# Substitutions in a nanobody directed at Serratia YmgB/AriR

The target was the biofilm development protein YmgB/AriR from Serratia.

Target sequence: MIDYSLYGLDNKDVELYREQIYNLVGKSVVQVLSSSKPITKQNILAYLIKEVERQPEDYCQKLHRAAIEVIGVSGR

Starting nanobody, numbered sequentially along the chain: QLQLVESGGGLVQAGGSLRLSCTASGSIIDVGWFRQGPGKEREFVAVIFYKHRRAYYVDSVKGRFTISRDNAKNTLYLQMNSLKSEDTAVYYCAAFYDRSGAGLYWGKGTRVTVSS

Backbone model:
Amino acid sequence: MIDYSLYGLDNKDVELYREQIYNLVGKSVVQVLSSSKPITKQNILAYLIKEVERQPEDYCQKLHRAAIEVIGVSGR
Amino acid sequence: QLQLVESGGGLVQAGGSLRLSCTASGSIIDVGWFRQGPGKEREFVAVIFYKHRRAYYVDSVKGRFTISRDNAKNTLYLQMNSLKSEDTAVYYCAAFYDRSGAGLYWGKGTRVTVSS
Repeated sequence: MIDYSLYGLDNKDVELYREQIYNLVGKSVVQVLSSSKPITKQNILAYLIKEVERQPEDYCQKLHRAAIEVIGVSGR
Repeated sequence: QLQLVESGGGLVQAGGSLRLSCTASGSIIDVGWFRQGPGKEREFVAVIFYKHRRAYYVDSVKGRFTISRDNAKNTLYLQMNSLKSEDTAVYYCAAFYDRSGAGLYWGKGTRVTVSS
């Protein structure tokens, strides 16, 4: 289970964050495919990590950080 | 505030090796290496996750670069083997802090030049 407080997000709003994180991951898949790259954990992580810098808002940066952790720790 | 200091850069011939180090002033969670070549955007190189310690690499360095960490020393390493001229860049250490801070924290960078 992800502790969202590590990313400056309130654990009381877990369901909201989960929905937004799933949307970010879905967008990352589309972007990786649009770049003619295979869908791999490495390519999804590379996209999400790059996108943290481009986020103008603190909340959006925190969501991307949480999405990175979800992808990074999921599975093996 | 977290501080990251990179070291180990330099001039090396193609085919050679270098080992970069990044020392953090405090505890870090997830940490990685990025690089910025001349006239290019900064790009992801490698990341290592704290919890399961798995590492992920950009395809162009896979099999040649190895990221590792020593949590007791708050130090991150990047072993770079079989260096190519396209690896020439300023290499940056970046980390997510383990307190409720936002965004990535960056080091000052260390220059790597690979001569042909």

All structures and effects on binding were computed predictions, not measurements.

## Design 1

The binder received four substitutions: aspartate 30 to tyrosine, tyrosine 56 to asparagine, serine 100 to threonine and leucine 104 to valine. Asp30 had lain near the target's like-charged Glu69, while Tyr56 had contacted target Lys41, Gln42 and Leu45. The other two had made only marginal contact.

Computed binding was essentially unchanged, so the starting sequence remained the baseline. Tyr30 rested against target Tyr7 and Ile68, while Asn56 kept a hydrogen bond to target Lys41 but packed less extensively. Gains and losses may have cancelled.

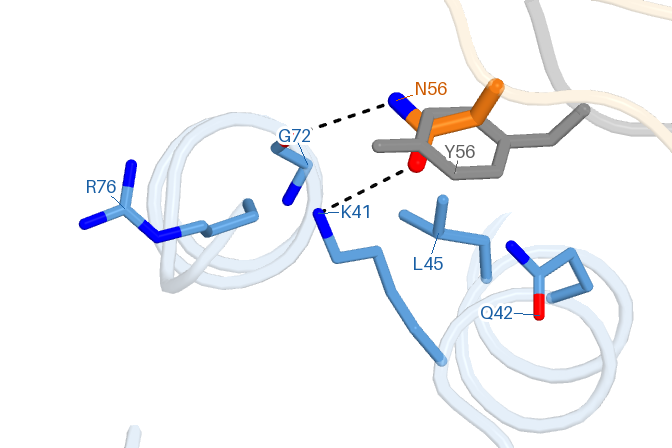
Tyrosine 56 to asparagine near target Lys41, Gln42, Leu45 and Gly72, with the old side chain gray, the new one orange and target residues blue. Each close-up shows one of several predicted models, with close polar atoms joined by dashes; a bond that most other predictions lack is treated as absent in the text.

## Design 2

This design changed isoleucine 29 to tryptophan and histidine 52 to glutamine. Ile29 had grazed target Arg65; His52 had lain against target Gly72 and Val73, hydrogen-bonding to the former's backbone.

The pair was predicted to strengthen binding and entered the baseline. Both new side chains made only light contact, although binder Phe49 gained packing against target Val73. The contacts did not clearly explain the improvement.

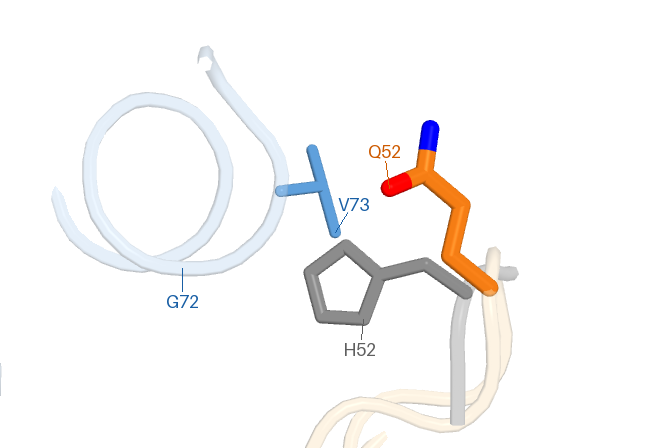
Histidine 52 to glutamine, beside target Gly72 and Val73.

## Design 3

The substitutions were phenylalanine 96 to isoleucine, aspartate 98 to arginine, serine 100 to threonine and glycine 103 to proline. Phe96 had leaned on target Arg65, while the others had only skimmed the surface.

Computed binding fell sharply, and the baseline stood. No reliable bound arrangement emerged. Proline may have distorted the binder's long loop, or the charge reversal may have been unfavorable.

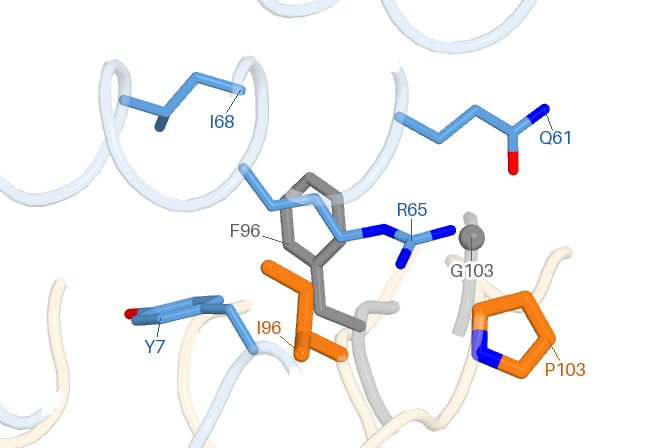
Phenylalanine 96 to isoleucine and glycine 103 to proline, with target Tyr7, Gln61, Arg65 and Ile68.

## Design 4

Aspartate 30 to leucine was paired with phenylalanine 96 to leucine. The old residues had sat near target Glu69 and against target Arg65, respectively.

The modelled interaction got stronger, and both substitutions were kept. Leu30 met target Ile49, Leu96 contacted target Val52 and Arg65, and binder Trp29 settled against target Arg65 and Ile68. Exchanging charge repulsion for hydrophobic contact plausibly helped, though neither substitution was tested alone.

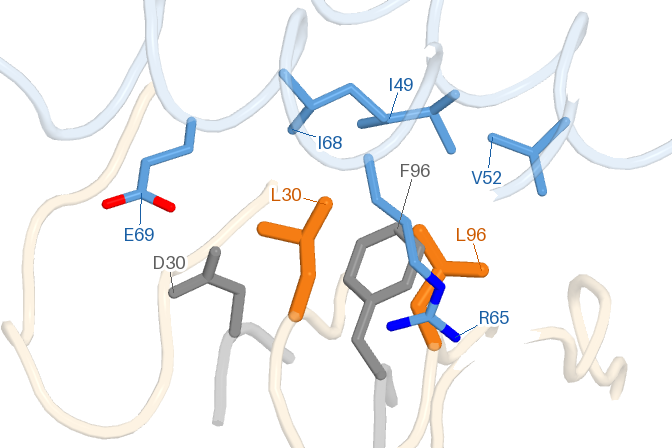
Phenylalanine 96 to leucine and aspartate 30 to leucine, with target Ile49, Val52, Arg65 and Glu69.

## Design 5

Here arginine 54 to asparagine accompanied alanine 102 to arginine. Arg54 had hydrogen-bonded to the backbone of target Gly72 and Val73, close to the target's positive Lys41. The backbone of Ala102 had bonded to target Arg65.

Computed binding went down, and the pair was not adopted. Asn54 kept only the Gly72 bond. Target Arg65 lost backbone bonds from binder positions 97 and 102 while gaining one from 101, an exchange that may have outweighed any relief of repulsion.

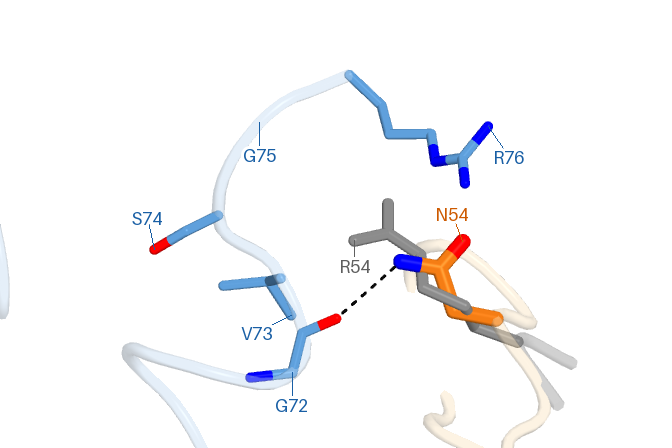
Arginine 54 to asparagine, beside target Gly72 through Arg76.

## Design 6

Glycine 101 to leucine was combined with alanine 102 to arginine. Gly101 had brushed target Asp58, Gln61 and Arg65, and Ala102 had made its backbone bond to that arginine.

The substitutions were predicted to be tolerated without clear gain, leaving the baseline unchanged. Both larger residues made only glancing contact, suggesting that their bulk added little.

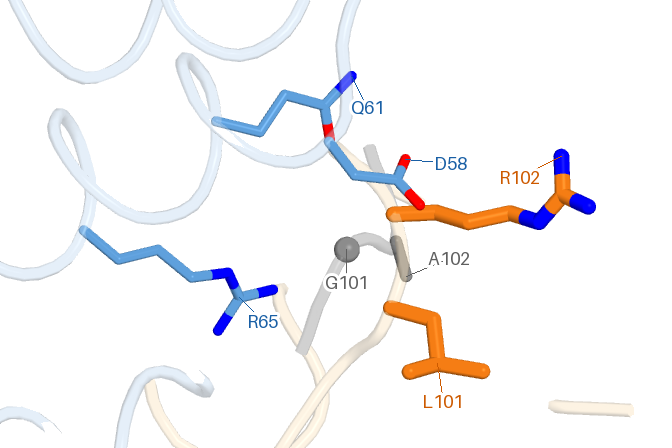
Alanine 102 to arginine and glycine 101 to leucine, with target Asp58, Gln61 and Arg65.

## Design 7

This design changed phenylalanine 49 to methionine, tyrosine 56 to threonine, serine 100 to arginine and leucine 104 to histidine. Phe49 had covered target Leu45, Ile68, Gly72 and Val73, and Tyr56 target Lys41, Gln42, Leu45 and Gly72. Leu104 had contacted target Ile49 and Glu53; Ser100 had been peripheral.

The set was predicted to diminish binding greatly and was discarded. The binder could not be placed reliably, perhaps because both aromatic rings over target Leu45 were gone.

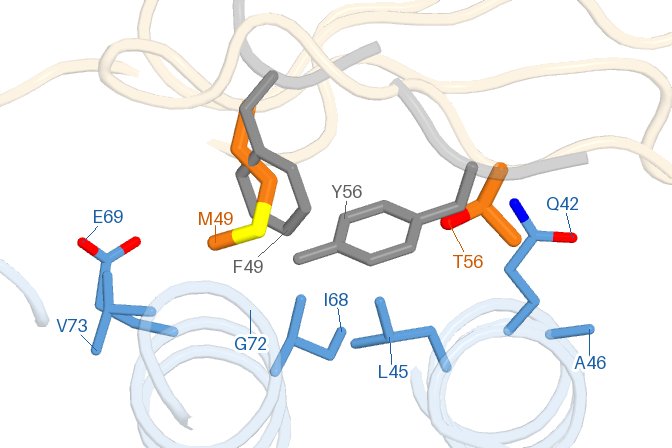
Tyrosine 56 to threonine and phenylalanine 49 to methionine, with target Gln42, Leu45, Ile68 and Gly72.

## Design 8

Phenylalanine 49 to leucine came with glycine 101 to arginine. Phe49 had occupied the hydrophobic patch around target Leu45 and Ile68, whereas Gly101 had scarcely reached the target.

The modelled interaction got much weaker, and the baseline was retained. No dependable contacts could be assigned. Leucine is hydrophobic but may not have replaced the broad, flat ring; an arginine near target Arg65 could also have contributed.

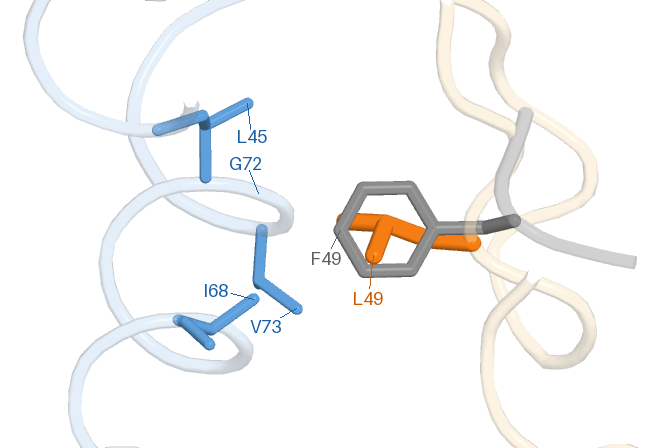
Phenylalanine 49 to leucine, with target Leu45, Ile68, Gly72 and Val73.

## Design 9

The substitutions were tryptophan 29 to tyrosine, phenylalanine 49 to leucine, arginine 54 to serine and leucine 96 to tyrosine. Trp29 had contacted target Tyr7, Arg65, Ile68 and Glu69, and Phe49 the hydrophobic patch. Arg54 had bonded to the target backbone, and Leu96 had met target Val52 and Arg65.

Computed binding dropped steeply, and nothing was carried forward. The complex was poorly defined, possibly because several packing residues changed shape at once.

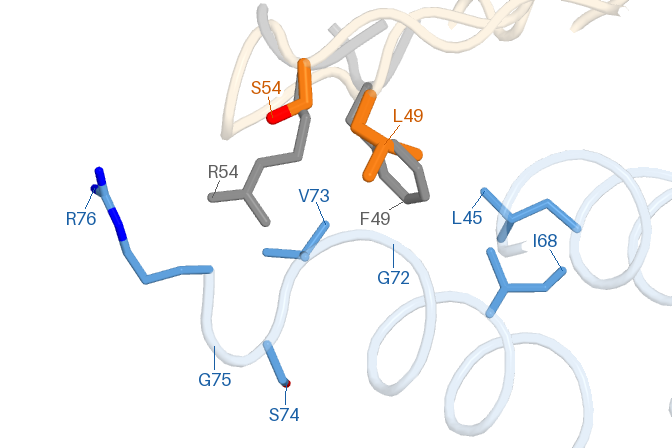
Phenylalanine 49 to leucine and arginine 54 to serine, overlaid on the baseline pose near target Leu45, Ile68 and Gly72 through Arg76.

## Design 10

This design combined arginine 53 to glycine, arginine 54 to asparagine, glycine 101 to leucine and alanine 102 to arginine. Arg53 had lacked steady contact and Gly101 had made little, while Arg54 had bonded to target Gly72 and Val73, and Ala102 to target Arg65.

The combination was predicted to boost binding and became the baseline. Asn54 bonded to the backbone of target Gly72 and, unlike in design 5, Arg102 kept the backbone bond to target Arg65. Leu101 touched lightly, and Gly53, the only substitution absent from designs 5 and 6, had no steady contact. Reduced positive charge or altered loop flexibility may have helped indirectly.

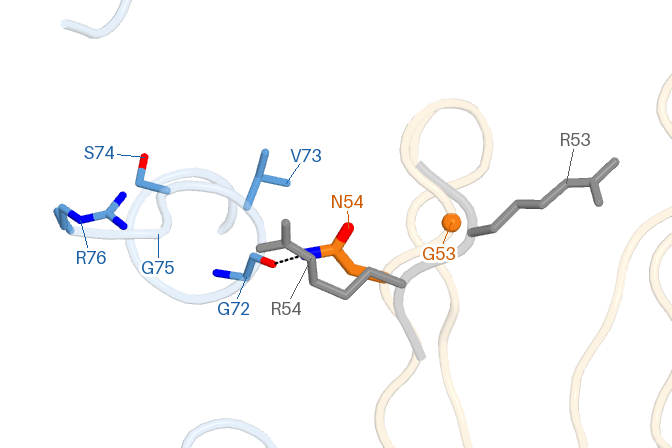
Arginine 54 to asparagine and arginine 53 to glycine, with target Gly72 through Arg76.

## Design 11

Phenylalanine 49 to tyrosine was paired with tyrosine 97 to histidine. Phe49 had covered the hydrophobic patch, and the Tyr97 backbone had bonded to target Arg65.

The pair was predicted to be severely damaging and was dropped. No trustworthy complex resulted. Burying a hydroxyl against nonpolar residues could have been costly, although the histidine's effect could not be separated.

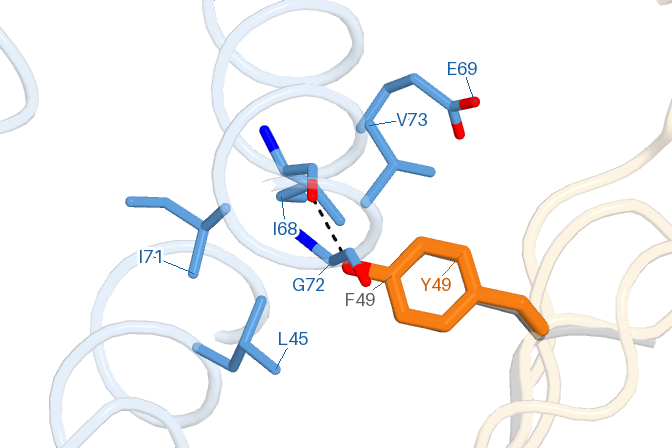
Phenylalanine 49 to tyrosine, with target Leu45, Ile68, Ile71, Gly72 and Val73.

## Design 12

The binder changed from tryptophan 29 to histidine, phenylalanine 49 to aspartate, tyrosine 56 to serine and arginine 102 to tyrosine. The three original aromatics had together covered a surface including target Tyr7, Leu45 and Ile68; Arg102 had bonded to target Arg65.

Computed binding went far down, so the baseline held. The binder's placement became uncertain, probably reflecting lost aromatic packing and a charge facing the hydrophobic patch.

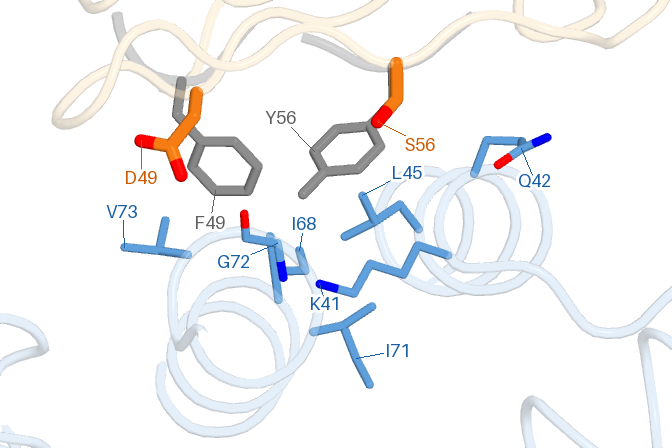
Tyrosine 56 to serine and phenylalanine 49 to aspartate, overlaid on the baseline pose near target Lys41, Gln42, Leu45 and Ile68.

## Design 13

Tryptophan 29 to alanine accompanied leucine 30 to tryptophan. Trp29 had rested on target Tyr7, Arg65 and Ile68, and Leu30 on target Ile49.

These substitutions were predicted to weaken binding substantially and were not kept. Ala29 made no steady contact, Trp30 met target Ile68 instead of Ile49, and binder Tyr97 lost its bond to target Arg65. A tryptophan one position along apparently could not replace the original pair.

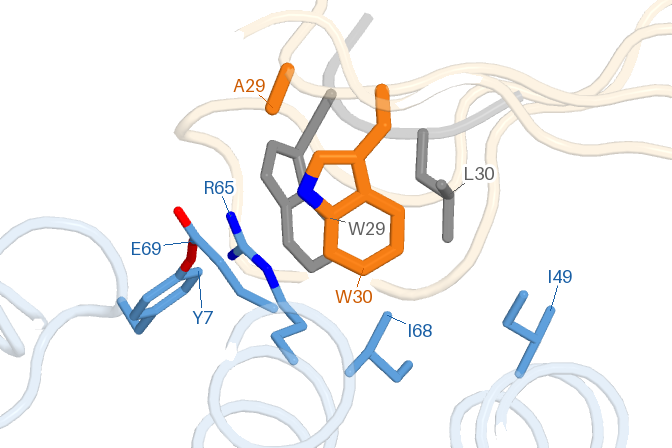
Leucine 30 to tryptophan and tryptophan 29 to alanine, with target Tyr7, Ile49, Arg65 and Ile68.

## Design 14

This design changed asparagine 54 to glutamine and tyrosine 97 to tryptophan. The old residues had hydrogen-bonded to target Gly72 and Arg65, respectively.

The modelled interaction got weaker, and the baseline stayed. Trp97 preserved its backbone bond, but Gln54 only grazed target Gly72. The longer amide may have been poorly positioned for bonding, though a cost from the bulkier tryptophan remained possible.

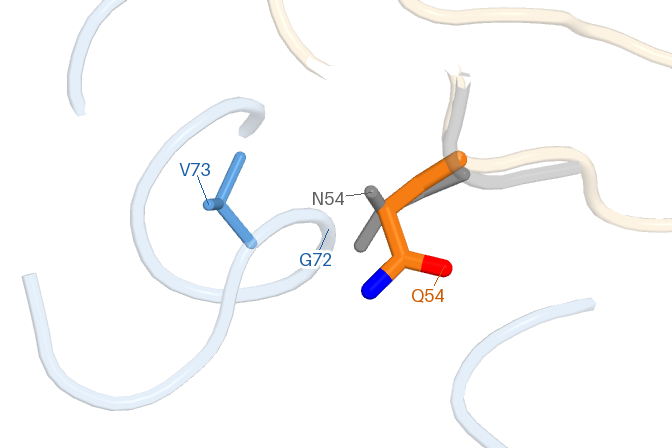
Asparagine 54 to glutamine, beside target Gly72 and Val73.

## Design 15

Leucine 30 to aspartate was combined with phenylalanine 49 to leucine. Leu30 had contacted target Ile49, and binder Phe49 the hydrophobic patch.

A large fall in computed binding followed, and neither substitution was retained. The bound arrangement was unresolved. Both probably reduced hydrophobic contact, and aspartate may have restored the repulsion with target Glu69.

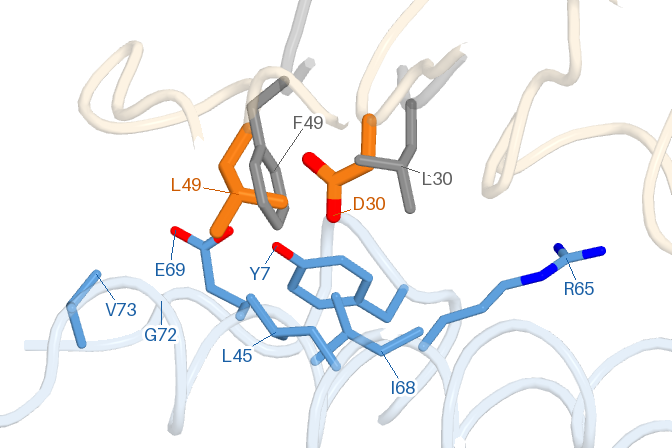
Phenylalanine 49 to leucine and leucine 30 to aspartate, with target Leu45, Ile68, Glu69 and Val73.

## Design 16

Phenylalanine 49 to leucine came with glycine 103 to threonine. Phe49 had sat on the hydrophobic patch, and the Gly103 backbone had bonded to target Gln61.

The pair was predicted to diminish binding sharply and was set aside. No credible placement emerged. Loss of the ring was again a likely cause, although threonine might also have restricted the loop's backbone.

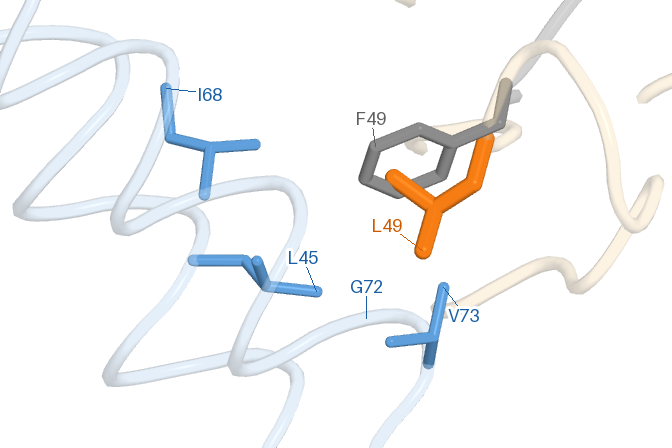
Phenylalanine 49 to leucine, near target Leu45, Ile68, Gly72 and Val73.

## Design 17

The substitutions were phenylalanine 49 to arginine, leucine 96 to glutamate, arginine 102 to glutamate and leucine 104 to isoleucine. Phe49 had covered the patch, Leu96 and Arg102 had engaged target Arg65, and Leu104 had touched target Ile49.

The modelled interaction became far weaker, leaving the baseline in place. Contacts could not be assigned reliably. Any attraction between the glutamates and target Arg65 presumably failed to offset replacing nonpolar packing with charges.

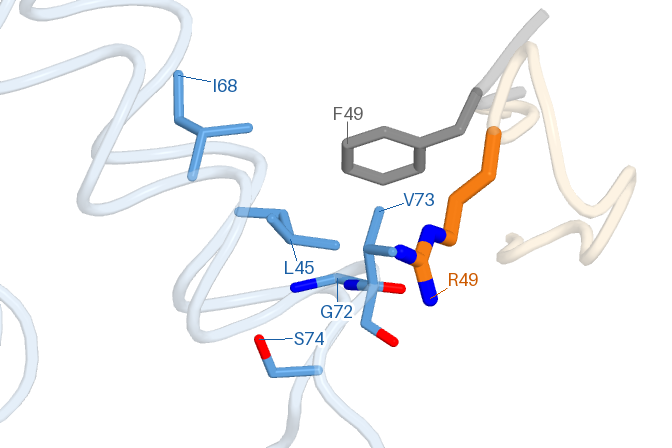
Phenylalanine 49 to arginine, overlaid on the baseline pose near target Leu45, Ile68, Gly72 and Val73.

## Design 18

Tyrosine 50 to tryptophan was paired with tyrosine 97 to serine. Tyr50 had made no steady contact, and Tyr97 had bonded to target Arg65 through its backbone.

Computed binding went up, and both substitutions were kept. Trp50 likewise lacked steady contact, and Ser97 preserved the backbone bond, so their contacts did not explain the gain.

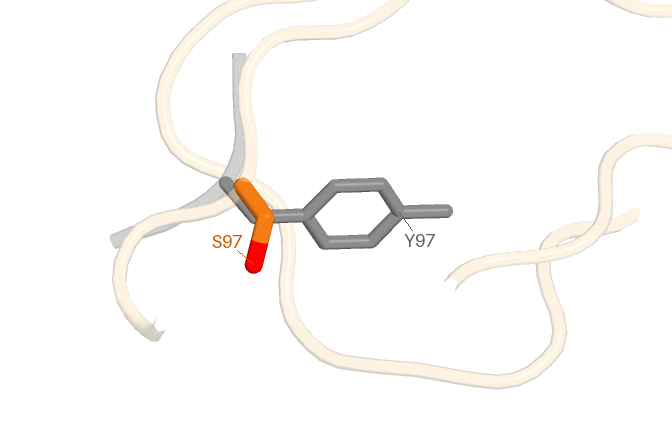
Tyrosine 97 to serine, with no target residue close enough to be drawn.

## What the predictions favor

Design 18 was the best overall, with a confidently modelled interface and far stronger predicted binding than the start. It accumulated the substitutions of designs 2, 4, 10 and 18.

Final sequence: QLQLVESGGGLVQAGGSLRLSCTASGSIWLVGWFRQGPGKEREFVAVIFWKQGNAYYVDSVKGRFTISRDNAKNTLYLQMNSLKSEDTAVYYCAALSDRSLRGLYWGKGTRVTVSS

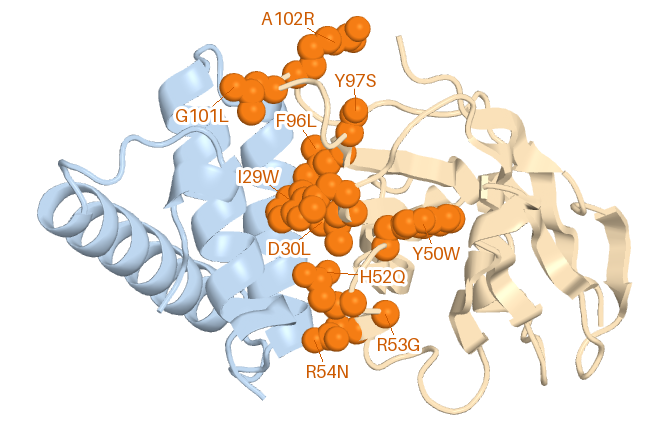
The final complex, with the target pale blue, the binder pale orange and side chains that differ from the start as orange spheres.

The predictions favor phenylalanine at binder position 49, against target Leu45, Ile68, Gly72 and Val73. Every design that replaced it lost a reliable bound arrangement, although each also carried other substitutions. Around it, they favor large aromatics: Trp29 against target Tyr7, Arg65 and Ile68, and Tyr56 across target Lys41, Gln42, Leu45 and Gly72. Aliphatic Leu30, Val47 and Leu104 covered target Ile49, while Trp106 engaged target Glu53.

The favored polar contacts largely involve backbone atoms: a short amide at binder position 54 reaching target Gly72, and the main chain at binder positions 97, 100 and 102 holding target Arg65. The predictions argue against replacing Phe49 even conservatively, shrinking Trp29, returning an acid to position 30, or making loop changes that sacrifice backbone bonds to target Arg65.